# Shaping a minibinder against molybdopterin synthase

The target is the catalytic subunit of molybdopterin synthase from Pseudomonadota, an enzyme of molybdenum cofactor biosynthesis.

Target sequence: MKIHVAVTDTALVPAQPSDWLRDAGLSGAMVQFSGQVRDEQGRVEALHLEHYPGMTEGVLRTIVDQAGQKWHLNGAWVVHRIGTMVVADDIVQVAVSAPHRQDAFAACAFIMDLLKTRAPFWKKELIDGRWIWVEARQSDDEAAAAWLQAASAREPS

Starting binder, 87 residues: MAERISELFEKIYEGAREVRDKDEEGEYIPDEDLEELFEMIEKFIKMTKKYIKESKFSEDDKEELNELIGEVKVAKFMLEYIREKYQ

A model of the two together, with the target as the first chain:
Amino acid sequence: MKIHVAVTDTALVPAQPSDWLRDAGLSGAMVQFSGQVRDEQGRVEALHLEHYPGMTEGVLRTIVDQAGQKWHLNGAWVVHRIGTMVVADDIVQVAVSAPHRQDAFAACAFIMDLLKTRAPFWKKELIDGRWIWVEARQSDDEAAAAWLQAASAREPS
Amino acid sequence: MAERISELFEKIYEGAREVRDKDEEGEYIPDEDLEELFEMIEKFIKMTKKYIKESKFSEDDKEELNELIGEVKVAKFMLEYIREKYQ
Repeated sequence: MKIHVAVTDTALVPAQPSDWLRDAGLSGAMVQFSGQVRDEQGRVEALHLEHYPGMTEGVLRTIVDQAGQKWHLNGAWVVHRIGTMVVADDIVQVAVSAPHRQDAFAACAFIMDLLKTRAPFWKKELIDGRWIWVEARQSDDEAAAAWLQAASAREPS
Repeated sequence: MAERISELFEKIYEGAREVRDKDEEGEYIPDEDLEELFEMIEKFIKMTKKYIKESKFSEDDKEELNELIGEVKVAKFMLEYIREKYQ
């Protein structure tokens, strides 16, 4: 499986994941997810993420490796932006190529669900001129736990 | 209580960022400094969970306090990562 994992403080290029996966000589299905800063009905002005370089990339790589153990994948692209972002900026790109579409969809969802709960970012939002700390929702934790429970059942040994 | 929780949170956040910055610059971080921050983190989580449990908060207020616990757990994860580099 061809893997690209990075964390950057620069704007994400929307077409870069698909171009990169095409260069891998892949056939079958490709799924791309792009997460963007939401405005929360106009309340959110900006998102700011902090991380520890090296550590974050290691966590992301482990999640991708886990996906490659669960599904037959040709390639995976995971890039996360950090720093200050405004409404509609791309925060994260997850793209997966696999021979079969079911595997591509499942792996993309798995990577995103685990990324939301395991990737350690200090996260705050600018609301009404004030920076407010934000955190992962309980539903994200439940989704991640469900994936891990299913994986354990498939690999009983 | 709320002011005490907020003050302890800020100490944890700033202390963890200082350790991160020192580690990135290649500076040695004494085990004592890490253990002090771990003790503050444990104290914060226990105190805040107890405060939530013993008080009649709205779901929004509980969510806000749990968000601070989440941010402190990020600090814990970073500090554990740094400590393991020196083992």

The site includes the target's strand residues E50, W122, K123 and W133, the neighbouring loops, and helical M55. The binder faces it with helices 1 and 3. All structures and outcomes here are model predictions, not experimental results. Each design alters the running best binder and is compared with it.

## 1. E67N

What happens when a glutamate on helix 3 becomes asparagine? E67N is predicted to stabilize the complex and becomes the running best. The glutamate rested against target E135. Asparagine keeps that contact, touches V134 and hydrogen-bonds to the target backbone at W133, which probably explains the gain.

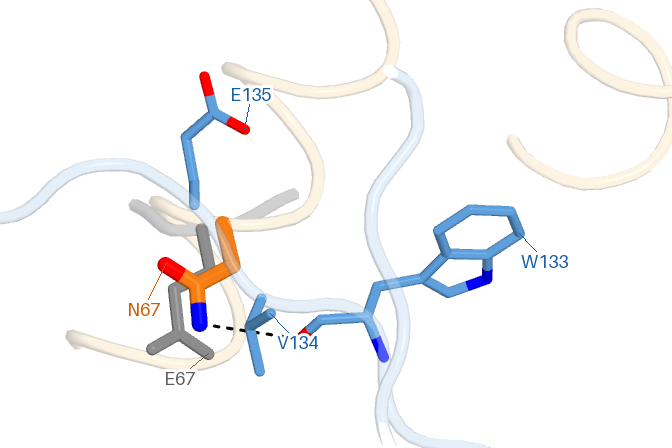
E67N beside target W133, V134 and E135, with the old side chain gray, the new one orange and target residues blue. In every panel, a dashed line is a polar contact in that particular model; a bond that most other predictions lack is treated as absent in the text.

## 2. A16P+R20Q

How does helix 1 respond to proline and glutamine together? With A16P+R20Q, predicted affinity decreases sharply, and no reliable binding arrangement emerges. Binder A16 lay against target W122, while R20 formed a salt bridge with E50, bonded to the H51 backbone and touched Y52. Proline may disrupt the helix, and glutamine lacks the charge for a salt bridge, so either could be responsible.

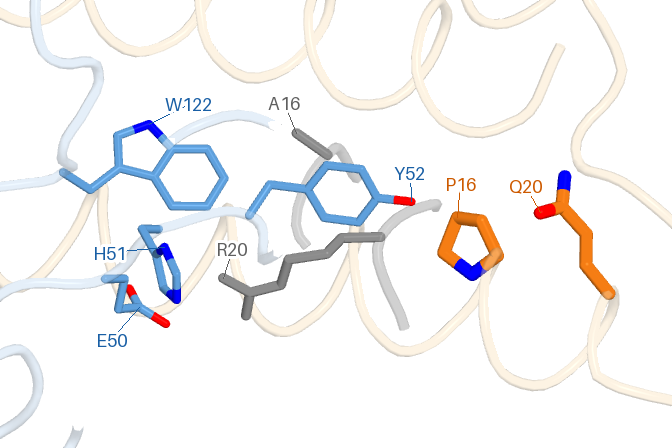
A16P+R20Q laid onto the earlier design's pose, near target E50, H51, Y52 and W122.

## 3. Y13W

What about exchanging one aromatic residue for another? Y13W is predicted to destabilize the complex severely, leaving the binder's placement uncertain. The tyrosine on helix 1 touched target W122 and W133 and hydrogen-bonded to E50. Tryptophan is bulkier and has no hydroxyl, so it may suit neither role.

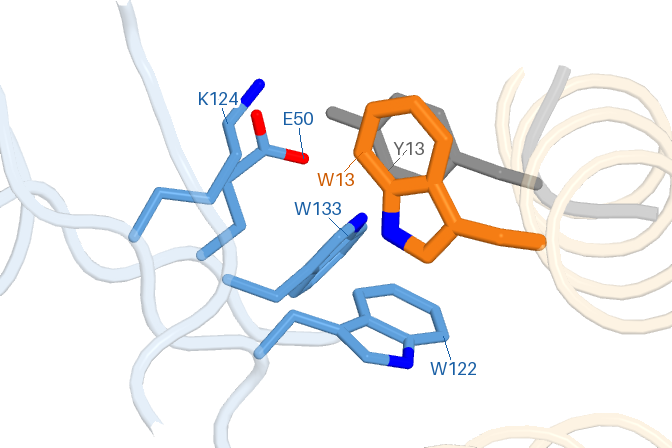
Y13W with target E50, W122, K124 and W133.

## 4. N67Q

What does a longer amide do at position 67? Predicted affinity decreases with N67Q. Glutamine touches only target E135, giving up the W133 backbone bond and the V134 contact. Binder E71 also loses a hydrogen bond to the target's K123 backbone. The extra methylene seems to put the amide out of position.

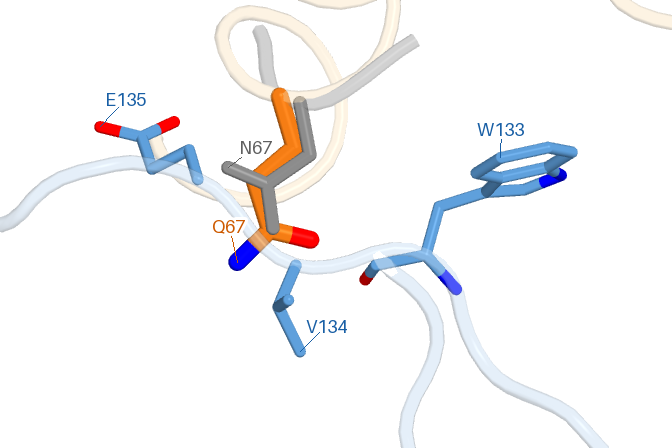
N67Q with target W133, V134 and E135.

## 5. D23E+E71L

Suppose an acid on helix 1 lengthens while one on helix 3 turns hydrophobic? D23E+E71L is predicted to destabilize the complex. Binder residue 23 still hydrogen-bonds to target Y52. Leucine at 71 stays against W122 and W133 but cannot bond to the K123 backbone, and binder V74 loses touch with target F121. The missing bond is a plausible cause, though this design cannot separate the substitutions.

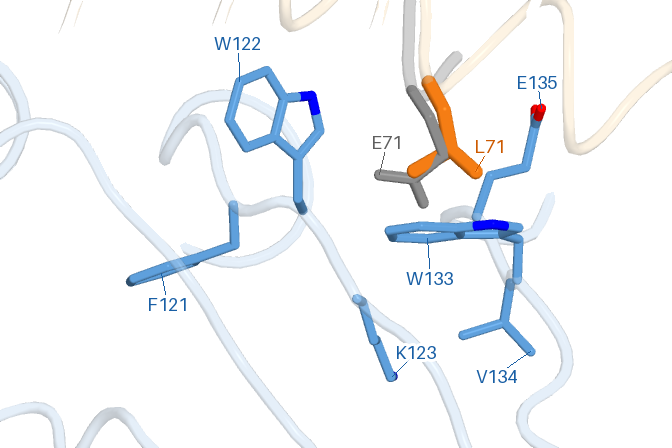
E71L with target F121, W122, K123 and W133 to E135.

## 6. N67Y

How does an aromatic ring fare at position 67? N67Y decreases predicted affinity. Tyrosine lies along target W133, V134 and E135, but the hydrogen bond to the W133 backbone disappears. As with glutamine, a larger side chain apparently cannot replace a well-placed short amide.

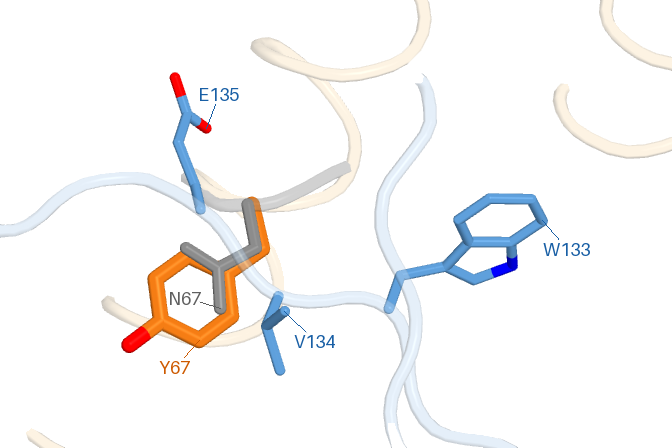
N67Y with target W133, V134 and E135.

## 7. A75K

What if an alanine on helix 3 becomes lysine? A75K is predicted to destabilize the complex. Like alanine, lysine touches target W122, and it adds a hydrogen bond to the F121 backbone, but the whole binder shifts. Binder F9 moves from target W133 to E135, A16 leaves W122, and Y13 trades its bond with E50 for bonds with W122 and K123. Accommodating the long side chain seems to cost more than the new bonds return.

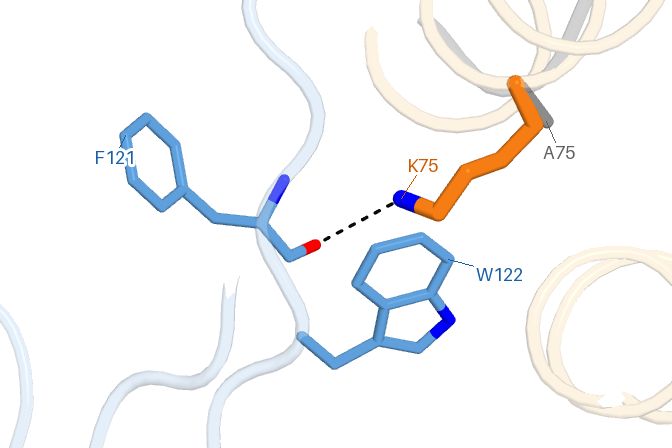
A75K with target F121 and W122, the old binder laid onto the new pose.

## 8. E10P

What does proline do earlier in helix 1? Predicted affinity decreases steeply with E10P, and the model cannot place the binder with confidence. The glutamate only grazed target W133, so lost contact explains little. More likely, proline, which lacks a backbone NH, distorts the helix carrying binder F9 and Y13.

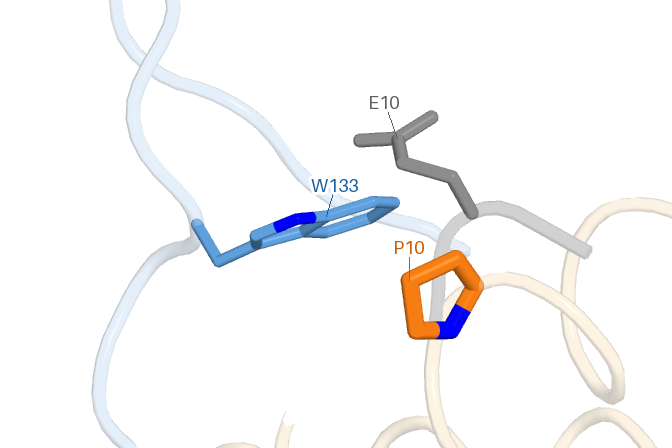
E10P beside target W133.

## 9. A16I

How about a larger hydrophobic residue at position 16? A16I is predicted to destabilize the complex greatly, with no dependable docking geometry. Alanine's methyl group sat directly against target W122, where branched isoleucine probably has no room. Both designs that replace this alanine fare badly, although only this one isolates the position.

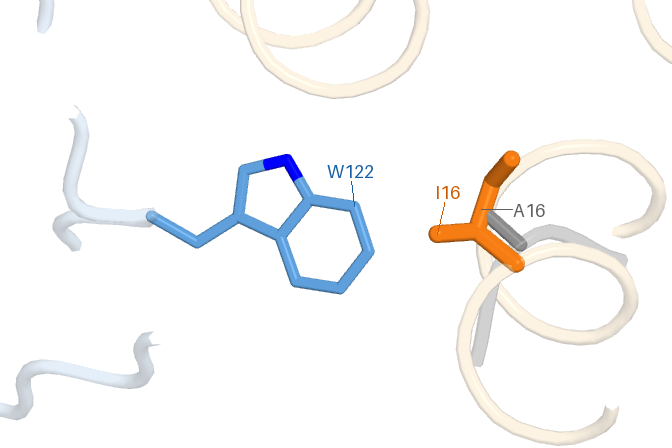
A16I beside target W122.

## 10. E71N

What follows when glutamate 71 becomes asparagine? E71N increases predicted affinity substantially and becomes the running best. The residue still touches target W122 and W133, bonds to W122 through its own backbone, and bonds to the K123 backbone. It now also hydrogen-bonds to the backbone of V134. An amide can both donate and accept hydrogen bonds, which may let it link these target segments without burying a charge.

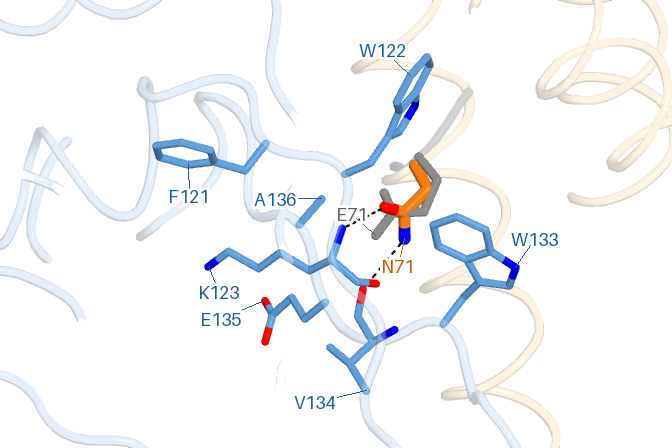
E71N with target F121, W122, K123 and W133 to A136.

## 11. G70S

What comes of giving the neighbouring glycine a side chain? G70S is predicted to stabilize the complex and is carried forward. Glycine hardly reached target A136, whereas serine hydrogen-bonds to its backbone. The small hydroxyl seems well suited to this loop, and replacing glycine may also steady helix 3.

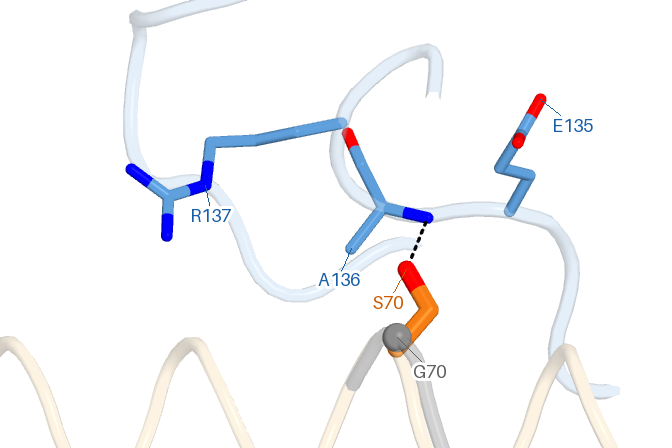
G70S with target E135, A136 and R137.

## 12. M78F+K85R

What do two bulkier residues late in helix 3 do? M78F+K85R leaves predicted affinity essentially unchanged, so the running best stands. Phenylalanine keeps methionine's contacts with target Y52, M55 and W122 and adds H51 and P120. However, arginine loses lysine's hydrogen bond to Y52, and binder E24 also parts from that ring. Gains and losses may cancel, but neither substitution is tested alone.

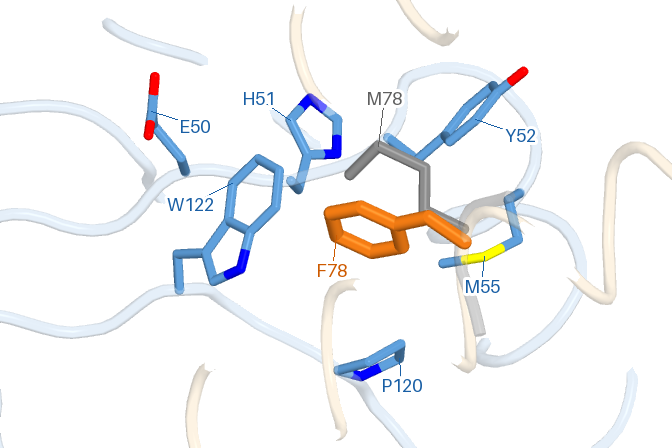
M78F with target H51, Y52, M55, P120 and W122.

## 13. N71L

What does leucine do at position 71 on its own? N71L brings a large decrease in predicted affinity. Contact with target W122 and W133 persists, but the bonds to the K123 and V134 backbone vanish. Binder N67 also loses its bond to target W133 while gaining contact with E135. Leucine resembles asparagine in shape, which suggests that polarity is what counts here.

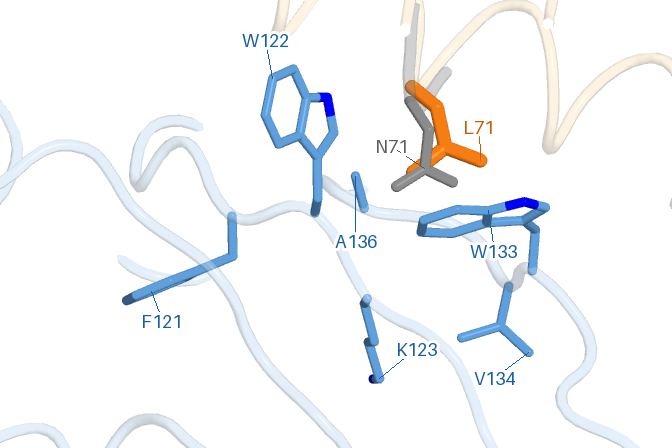
N71L with target F121, W122, K123, W133, V134 and A136.

## 14. E24L+F77A

What if helix 1 gains a leucine while helix 3 loses a ring? E24L+F77A is predicted to stabilize the complex and becomes the running best. Leucine touches target Y52 and P53, as glutamate did, and may suit their rings better. Alanine gives up phenylalanine's contacts with V59 and P120 and only brushes M55 and R137. Meanwhile, binder V74 gains contact with target R137, and M78 with H51. Helix 3 may settle more comfortably, but neither substitution can take the credit alone.

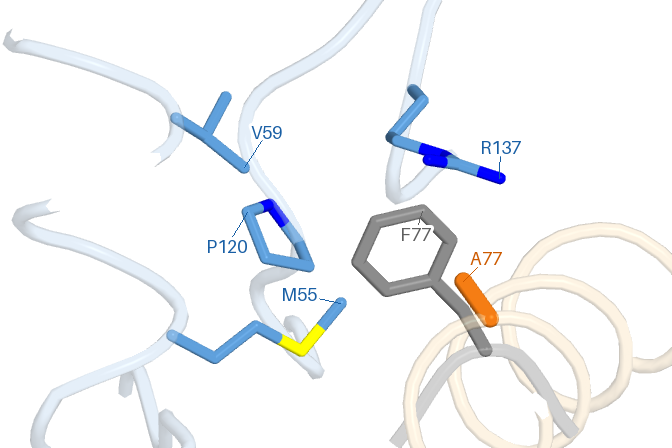
F77A with target M55, V59, P120 and R137.

## 15. I82L

What does moving a side-chain branch do on helix 3? Predicted affinity stays about the same with I82L, and isoleucine is retained. Leucine makes only marginal contact with target Y52, on which isoleucine rested, and binder L24 loses touch with it too. These losses do not explain the even result, though this edge of the interface may be forgiving.

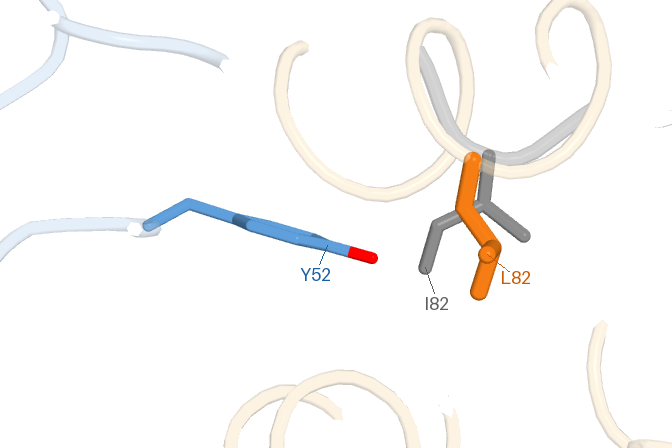
I82L beside target Y52.

## What this target wants

The best design overall is design 14, which carries E24L+E67N+G70S+E71N+F77A. Its interface is confidently modelled, and its predicted affinity is far above that of the start.

Final binder: MAERISELFEKIYEGAREVRDKDLEGEYIPDEDLEELFEMIEKFIKMTKKYIKESKFSEDDKEELNNLISNVKVAKAMLEYIREKYQ

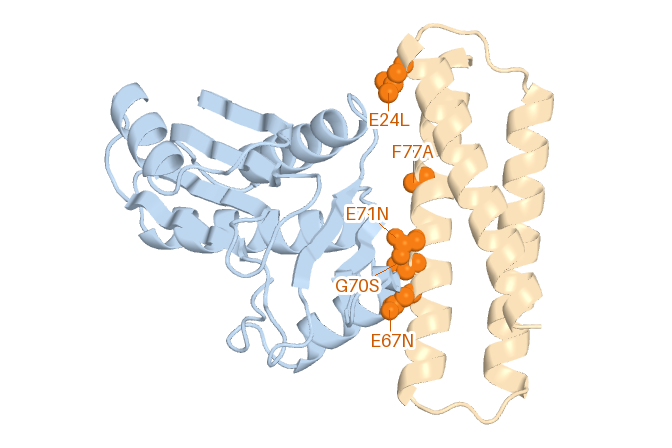
The final complex, with the target pale blue, the binder pale orange and side chains that differ from the start as orange spheres.

The predictions favor short polar side chains on helix 3 that hydrogen-bond to the target's backbone. Binder N71, the largest single gain, reaches K123 and V134, while N67 reaches W133 and E135, and S70 reaches A136. Longer residues at 67 and leucine at 71 are disfavored.

Against target W122, the predictions favor alanine at binder positions 16 and 75, and tyrosine at 13, which also bonds to E50. Binder R17 and R20 keep their salt bridges to target E50, and D23 its bond to Y52, though none is tested alone. Hydrophobic contact comes from binder F9 and L68 on target W133, V74 near P120 and F121, and L24, M78, Y81 and I82 around Y52. Position 77 needs no ring, at least alongside L24.

Above all, the predictions argue against proline within helix 1 and extra bulk beside the target's tryptophans.